A binder at this site had to reconcile two kinds of chemistry: nonpolar side chains that favor burial, and nearby charged and backbone groups that need hydrogen-bonding partners once water is displaced. The target was a putative DNA-binding protein from Desulfovibrio sp. DV, possibly a single domain of it, and the binder was a nanobody. All structures and binding outcomes described here were computed, and none was measured in an assay.

Target sequence: MPSPMETVTIPDRLHFPGLLVVRMEDASMEPVIRRHAFVGIDRRRTTLASGELYALDIVPEGLVLIRVMVDTENRRYVLQSENGQPPRHYPFAAPGLTSLGRVVWVIQEL

Starting nanobody: QVQLVESGGGLVQAGGSLRLSCAASGLTLRDNTTGWFRQAPGKEREFVAAIGLGGDPVYADSVKGRFTISRDNSKNTQYLQMNSLKPEDTAVYYCAARDYSGGPNGFPYRYWGQGTQVTVSS

Structure prediction before any mutation:
Amino acid sequence: MPSPMETVTIPDRLHFPGLLVVRMEDASMEPVIRRHAFVGIDRRRTTLASGELYALDIVPEGLVLIRVMVDTENRRYVLQSENGQPPRHYPFAAPGLTSLGRVVWVIQEL
Amino acid sequence: QVQLVESGGGLVQAGGSLRLSCAASGLTLRDNTTGWFRQAPGKEREFVAAIGLGGDPVYADSVKGRFTISRDNSKNTQYLQMNSLKPEDTAVYYCAARDYSGGPNGFPYRYWGQGTQVTVSS
Repeated sequence: MPSPMETVTIPDRLHFPGLLVVRMEDASMEPVIRRHAFVGIDRRRTTLASGELYALDIVPEGLVLIRVMVDTENRRYVLQSENGQPPRHYPFAAPGLTSLGRVVWVIQEL
Repeated sequence: QVQLVESGGGLVQAGGSLRLSCAASGLTLRDNTTGWFRQAPGKEREFVAAIGLGGDPVYADSVKGRFTISRDNSKNTQYLQMNSLKPEDTAVYYCAARDYSGGPNGFPYRYWGQGTQVTVSS
């Protein structure tokens, strides 16, 4: 069953053309992004820079918010959760990973 | 309101072919990750194939080389061409899609069709 749509009012300075706002549905990025946080994604910034947080479409999994390390020596992405889970590896050549954009802000309760 | 409607299932002899269709309304397939899952009796639902936002198809190992997923954006319909069918492919096949608008992070698919039965006899 789909969750009801939620809206959030944000300061004008956090809004820009290409903003995508999603709600964090799991704890995989805690404490950096807490469950139920609102997460701002800049869809204009899709190029994966090592060490930054991104929204990724990963088939078949779906939308994933995660830290990306670019490992050029081994020709792979290393996807790092913040909750102590082991990192996941994605070869550059593997299909099914698409960058939706960079995480640029988080609004959350502590 | 998102609606996914599967068709094309049926009974087929081993080695035969079927083509499944999934017509979508309320979302645009081109802008979303969409695909196919299946569930055999007494088993968990499993991934079959999907087309991600990058447009590349991804297949489960068990169907790679035999099944082809495709999409007709003008009809907002996706297809699963199933060739060289085996009795092990017998299952209810589901069309599924994600919803990005305000939707949950990290969950696979929010919208599901009712399923279509595929039965492959020996």

Residues are numbered sequentially along each chain, without an antibody numbering scheme. Initially, the binder's three recognition loops (CDR1 to CDR3) and framework engaged a surface around target Asp57, Val59 and Pro60. Each trial made replacements in the incumbent, the best design up to that point.

## Trial 1: position 106

The replacement p.Gly106Ser altered a CDR3 glycine that grazed target Leu63. Carrying it, the binder formed a predicted interaction about as strong as the incumbent's. The serine found no lasting partner, so a marginal contact seemed dispensable. The starting design was retained.

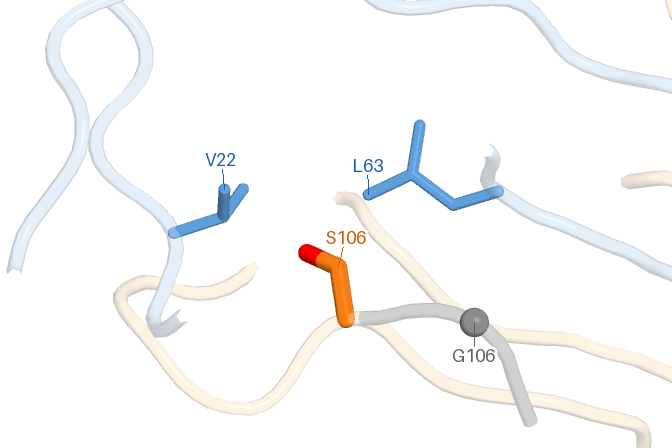
The p.Gly106Ser site near target Val22 and Leu63, with the old binder overlaid on the new pose, the old residue gray, the new orange and target residues blue. Each close-up shows one of several predicted models, with close polar atoms joined by dashes; the text follows the consensus of the predictions, so the two can differ.

## Trial 2: positions 100 and 110

Before p.Tyr100Asn/p.Arg110Tyr, CDR3 Tyr100 hydrogen-bonded to target Asp57 and lay against Leu100, while binder Arg110 met target Pro2. The variant's predicted affinity was about the same as the incumbent's, and it was not adopted. Asn100 only brushed Asp57, and Tyr110 had no stable contact. The contacts did not explain why these losses were tolerated.

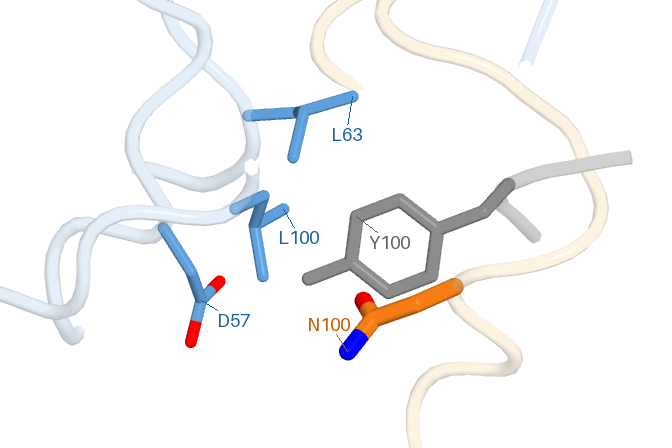
The p.Tyr100Asn site with target Asp57, Leu63 and Leu100.

## Trial 3: position 102

In CDR3, p.Gly102Trp replaced a residue that skimmed target Met5 and Val21. With it in place, the binder appeared in the model to match the incumbent, which stayed. The tryptophan merely grazed Met5, suggesting that its large ring found nowhere to be buried.

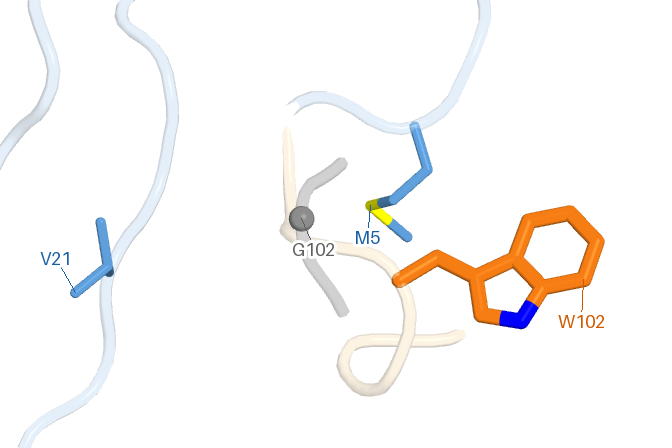
The p.Gly102Trp site with target Met5 and Val21.

## Trial 4: position 109

The replacement p.Tyr109Leu removed a CDR3 tyrosine that hydrogen-bonded to the backbone of target Pro60. The variant's predicted binding outperformed the incumbent's, and it was carried forward.

Leu109 made no persistent contact, but the pose shifted. The backbone of binder Tyr100 bonded to target Arg43, binder Gly106 formed a backbone-to-backbone hydrogen bond with target Val21, and binder Phe107 reached target Glu6. Binder Arg98 lost its salt bridge to target Asp57. The benefit probably came from reseating the loop.

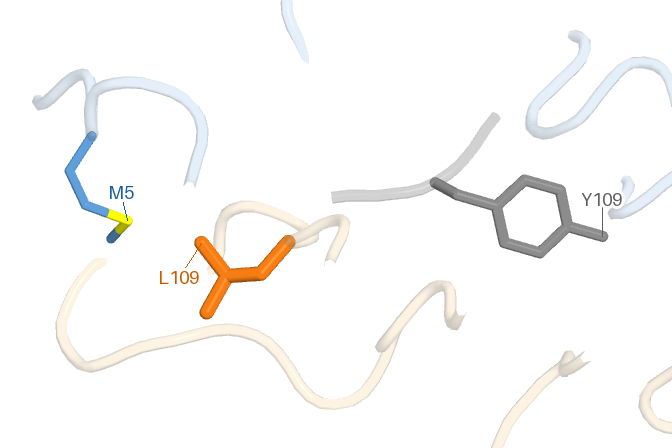
The p.Tyr109Leu site and target Met5, with the old binder overlaid on the new pose.

## Trial 5: positions 105 and 108

Before p.Asn105Gly/p.Pro108Gly, CDR3 Asn105 rested on target Thr7, and Pro108 on target Leu20 and Val22. Predicted binding improved relative to the incumbent, and both replacements were kept.

Neither glycine held the target, and the pose moved again. Binder Phe107 settled against target Leu20 and Leu63, and binder Arg98 bonded to the backbone of target Glu61. The backbone bonds gained in trial 4 disappeared, as did Tyr100's packing against Leu63. Added flexibility may have let the phenyl ring reach the nonpolar patch, although neither replacement could be credited separately.

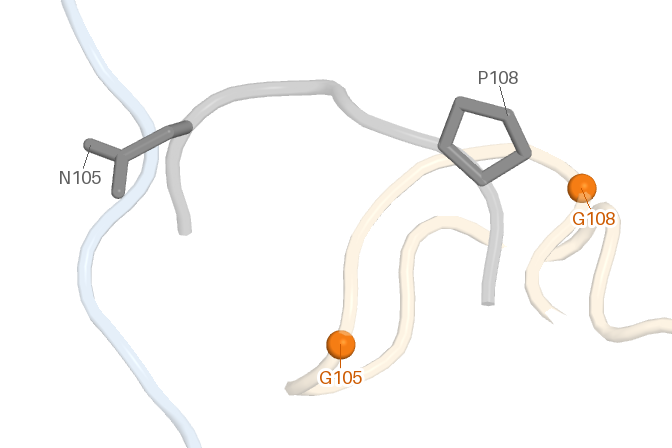
The p.Asn105Gly/p.Pro108Gly sites, with the old binder overlaid on the new pose and no target residue close enough to draw.

## Trial 6: positions 33 and 100

The pair p.Thr33Glu/p.Tyr100Ile changed two residues hydrogen-bonded to target Asp57, one in CDR1 and one in CDR3. Tyr100 also lay against target Asp57 and Leu100 and bonded to the Leu63 backbone. Binding was predicted to weaken sharply, and the pair was rejected. Glu33 touched target Val59 but brought a negative charge close to Asp57, while Ile100 only grazed target Arg43. Repulsion and lost hydrogen bonds were both plausible causes.

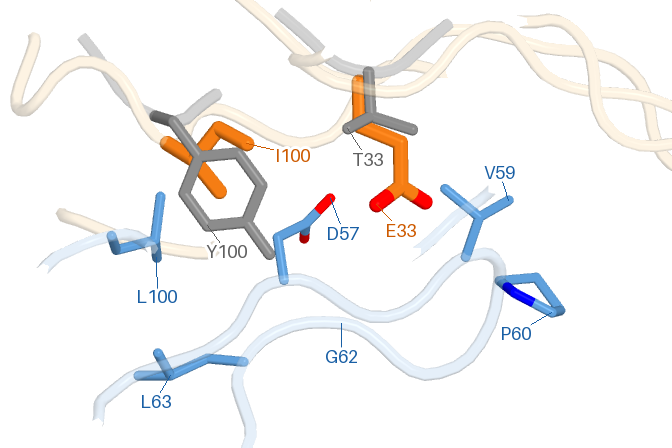
The p.Thr33Glu/p.Tyr100Ile sites with target Asp57, Val59, Pro60, Gly62, Leu63 and Leu100.

## Trial 7: positions 31 and 34

The replacements p.Asp31Thr/p.Thr34Val involved CDR1 residues with no lasting hold on the target. Carrying them, the binder formed a weaker predicted interaction than the incumbent, which remained. Neither new residue engaged the target, so the contacts left the decline unexplained.

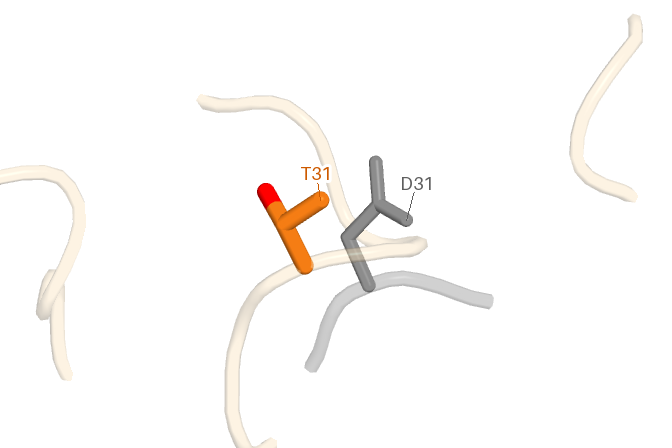
The p.Asp31Thr site, with no target residue close enough to draw.

## Trial 8: positions 54 and 100

In p.Gly54Leu/p.Tyr100Lys, the CDR2 glycine whose backbone bonded to target Thr98 was changed together with the tyrosine bridging target Asp57, Leu63 and Leu100. The variant's predicted affinity was far below the incumbent's, and it was discarded. No reliable binding geometry emerged. Leucine may have distorted CDR2, or lysine may have been a poor substitute for the aromatic ring.

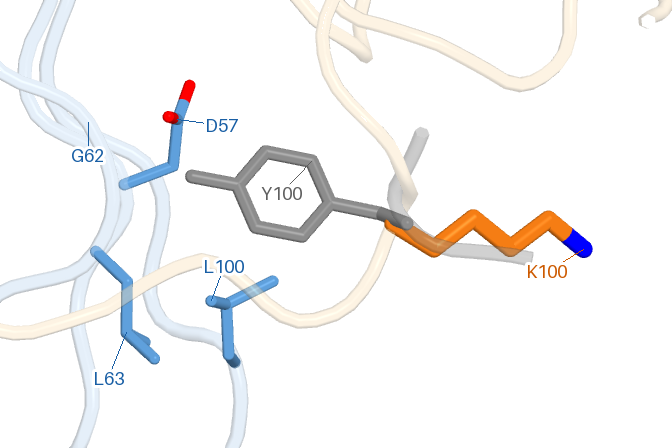
The p.Tyr100Lys site with target Asp57, Gly62, Leu63 and Leu100, the variant overlaid on the earlier design's pose.

## Trial 9: positions 52 and 53

Before p.Gly52Arg/p.Leu53Met, CDR2 Gly52 lightly touched target Val59, and Leu53 sat against target Asp57 and Thr98. With both in place, the modelled binder fell far short of the incumbent, which was retained. Its placement on the target was uncertain. Crowding by the long, charged arginine was conceivable, but the methionine could also have contributed.

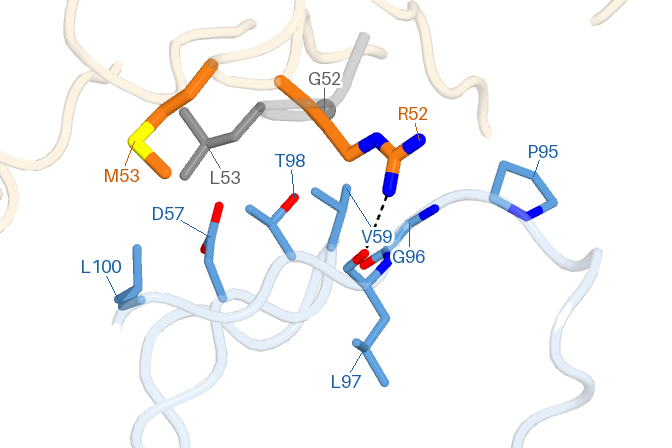
The p.Gly52Arg/p.Leu53Met sites with target Asp57, Val59, Pro95, Gly96, Leu97, Thr98 and Leu100.

## Trial 10: position 50

The replacement p.Ala50Ile enlarged a CDR2 residue that just reached target Val59. The variant's predicted binding greatly underperformed the incumbent's, and alanine was kept.

Ile50 pressed against target Val59 and Pro60, and the pose shifted. Binder Phe47 lost Val59, and binder Arg98 lost target Glu61 and Gly62. New contacts elsewhere, including binder Leu53 with target Leu100, evidently did not compensate. The branched side chain probably acted as a wedge in an already fitted interface.

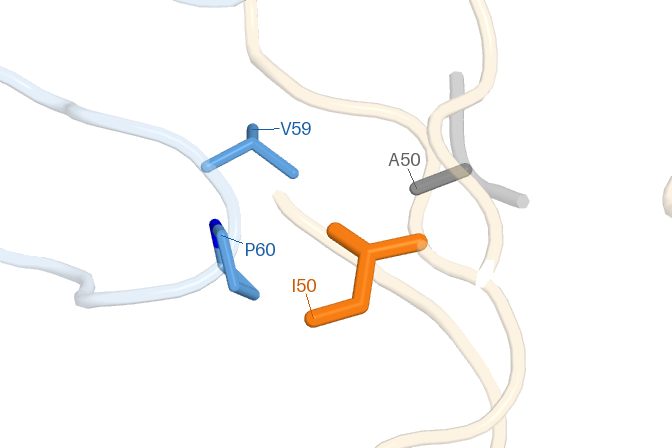
The p.Ala50Ile site with target Val59 and Pro60.

## Trial 11: position 98

Before p.Arg98Gln, the CDR3 arginine bonded to the backbone of target Glu61 and lay against Gly62. Predicted binding improved over the incumbent, and the variant took its place. Gln98 made only glancing contact with target Asp57, Gly62 and Leu63, so no new bond explained the gain. Having lost its salt bridge earlier, the arginine may have cost more to strip of water than it returned.

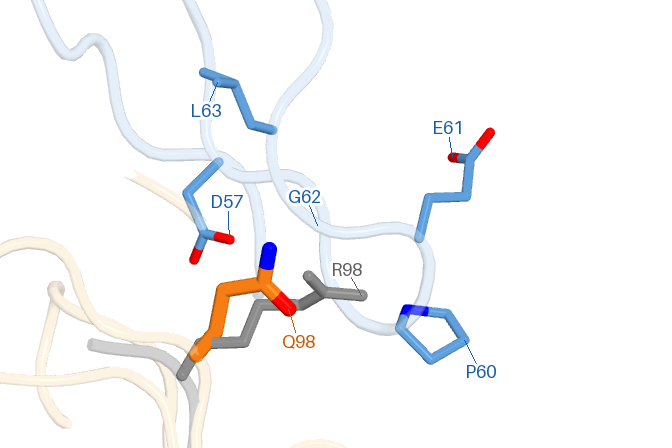
The p.Arg98Gln site with target Asp57, Pro60, Glu61, Gly62 and Leu63.

## Trial 12: positions 52 and 107

The pair p.Gly52Ala/p.Phe107Ser changed the CDR2 glycine beside target Val59 and the CDR3 phenylalanine nestled among target Leu20, Val22, Arg43, Leu63 and Leu100. Binding was expected to weaken, and the incumbent stood. The pose shifted, Ala52 brushed target Val59 and Gly96, and Ser107 had no stable partner. Vacating the largely nonpolar patch seemed the likelier cause.

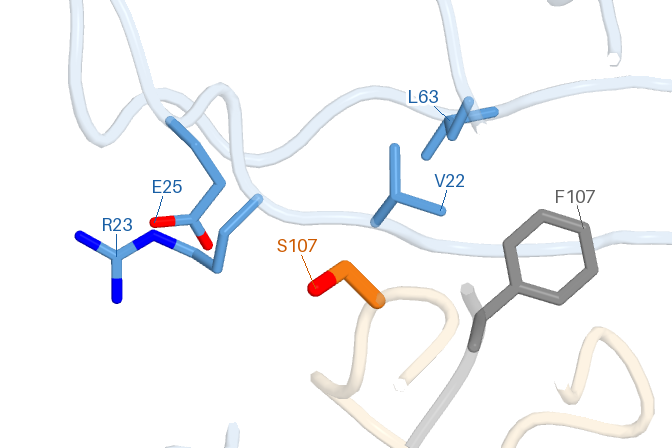
The p.Phe107Ser site with target Val22, Arg23, Glu25 and Leu63, the old binder overlaid on the new pose.

## Trial 13: position 100

Here p.Tyr100Ile was made alone. The tyrosine hydrogen-bonded to target Asp57 and the Leu63 backbone, and lay against both residues and Leu100. Carrying isoleucine, the binder formed a far weaker predicted interaction than the incumbent, which stayed.

Ile100 still met target Asp57 and Leu100 but made neither hydrogen bond, and binder Phe107 lost target Arg43. Nonpolar bulk alone seemed insufficient. Since asparagine had been tolerated in trial 2, alongside another replacement, reliance on tyrosine may have developed as CDR3 was reseated.

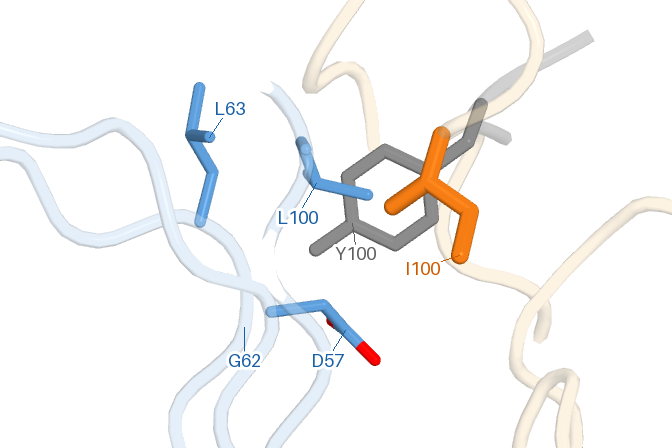
The p.Tyr100Ile site with target Asp57, Gly62, Leu63 and Leu100.

## Trial 14: positions 31 and 107

In p.Asp31Ser/p.Phe107Ser, a CDR1 aspartate with no regular target contact was changed along with the phenylalanine on the nonpolar patch. The variant's predicted affinity was much lower than the incumbent's, and it was rejected. Ser31 remained unengaged, Ser107 only skimmed target Leu20, Val21 and Val22, and binder Leu53 gained target Leu100. Loss of the ring was again implicated, though an effect of Ser31 could not be excluded.

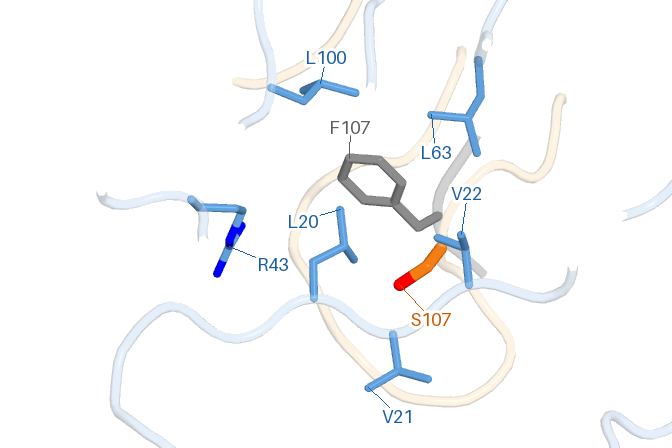
The p.Phe107Ser site with target Leu20, Val21, Val22, Arg43, Leu63 and Leu100.

## Trial 15: position 52

Next, p.Gly52Ala was applied alone to the glycine bordering target Val59. With it in place, the binder appeared in the model to match the incumbent, and glycine was retained. Ala52 lightly touched target Val59 and Gly96. A methyl group apparently fitted, which pointed to Ser107 as the liability in trial 12.

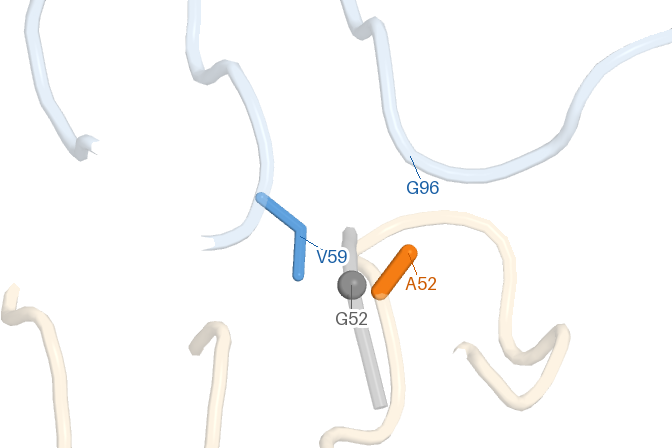
The p.Gly52Ala site with target Val59 and Gly96.

## Trial 16: position 29

The replacement p.Leu29Phe concerned a CDR1 residue that did not engage the target. The variant's predicted binding paralleled the incumbent's, and it was not adopted. Phe29 likewise found no partner, presumably because it lay outside the interface.

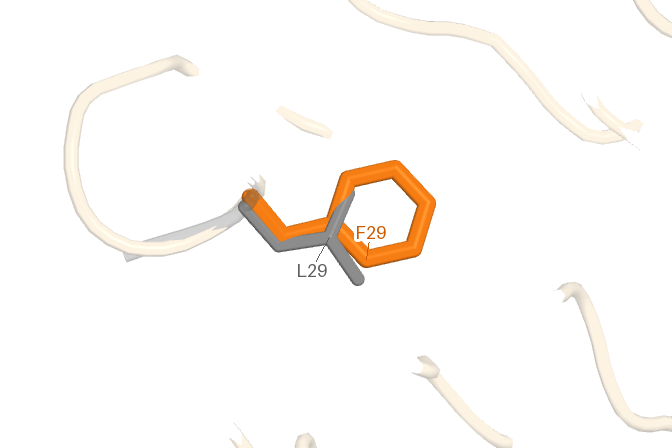
The p.Leu29Phe site, with no target residue close enough to draw.

## Trial 17: positions 30 and 107

The pair p.Arg30Ser/p.Phe107Ser combined an unengaged CDR1 position with the ring covering target Leu20, Val22 and their neighbors. Predicted binding deteriorated greatly, leaving the incumbent in place. Ser30 stayed unengaged. In a shifted pose, Ser107 formed a backbone-to-backbone hydrogen bond with target Val21, while binder Tyr100 lost its bond to target Leu63. The new bond apparently could not replace aromatic burial.

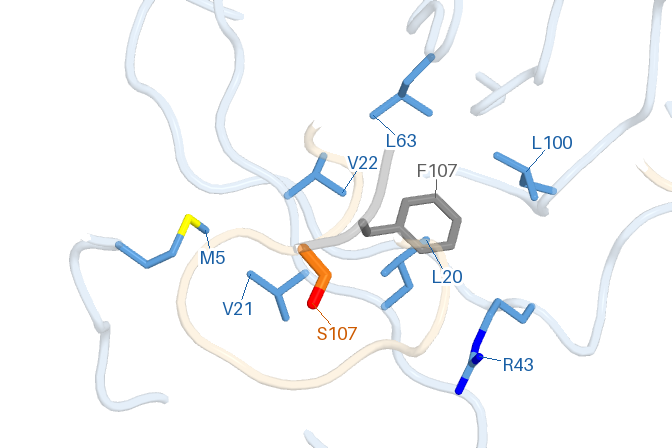
The p.Phe107Ser site with target Met5, Leu20, Val21, Val22, Arg43, Leu63 and Leu100.

## Trial 18: position 30

Made alone, p.Arg30Ser changed only the CDR1 arginine, which had no lasting target contact. Binding was expected to persist essentially unchanged, and the incumbent was kept. The serine also stayed clear of the target, suggesting that the loss in trial 17 arose at position 107.

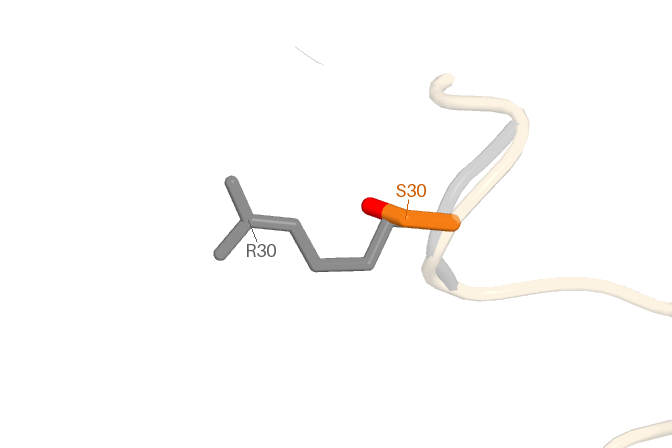
The p.Arg30Ser site, with no target residue close enough to draw.

## Trial 19: position 107

The replacement p.Phe107Trp enlarged the ring seated among target Leu20, Val22, Arg43, Leu63 and Leu100. Carrying it, the binder formed a weaker predicted interaction than the incumbent, and phenylalanine was retained. Trp107 kept the nonpolar contacts but lost Arg43, suggesting that the larger indole fitted less well.

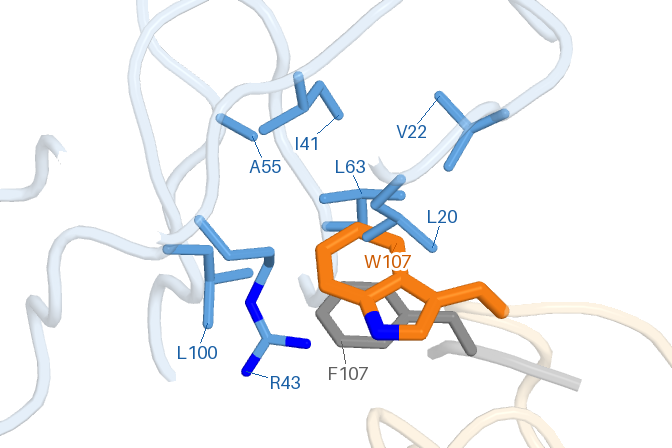
The p.Phe107Trp site with target Leu20, Val22, Ile41, Arg43, Ala55, Leu63 and Leu100.

## The resulting design

The best design overall was that of trial 11, carrying p.Arg98Gln/p.Asn105Gly/p.Pro108Gly/p.Tyr109Leu. Its predicted binding far exceeded that of the start, and its interface was modelled with confidence.

Final nanobody: QVQLVESGGGLVQAGGSLRLSCAASGLTLRDNTTGWFRQAPGKEREFVAAIGLGGDPVYADSVKGRFTISRDNSKNTQYLQMNSLKPEDTAVYYCAAQDYSGGPGGFGLRYWGQGTQVTVSS

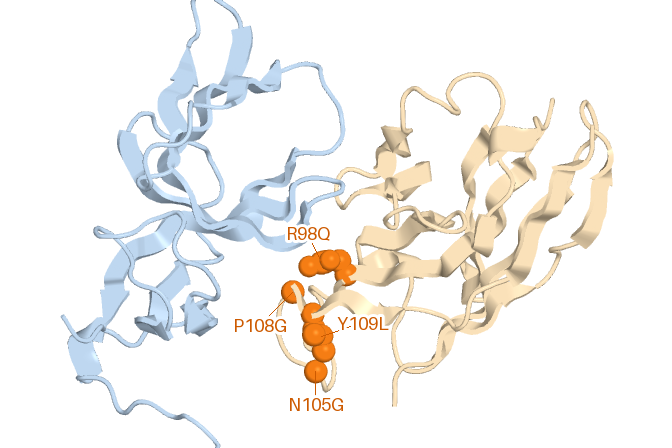
The whole final complex, with the target pale blue, the binder pale orange and side chains differing from the start as orange spheres.

In the final pose, the predictions favored two aromatic anchors in CDR3. Phenylalanine at 107 covered the patch formed by target Leu20, Val22, Arg43, Leu63 and Leu100, where serine seemed too small and polar, and tryptophan too large. Tyrosine at 100 combined packing with hydrogen bonds to target Asp57 and the Leu63 backbone.

Around these anchors, binder Thr33 offered Asp57 another neutral hydrogen-bonding partner, and Leu53 lay against target Asp57 and Thr98. Binder Phe37, Phe47 and Val58 provided nonpolar cover across target Val59, Pro60 and Pro95, while binder Arg110 bonded to the Pro60 backbone.

The predictions also favored glutamine at 98, leucine at 109 and the glycine pair at 105 and 108, none of which gripped the target itself. They argued against bulk at 50 and, less conclusively because other replacements accompanied them, against arginine at 52 or an acidic side chain facing target Asp57. Above all, they favored a CDR3 able to seat both aromatic rings, even at the expense of some of its original contacts.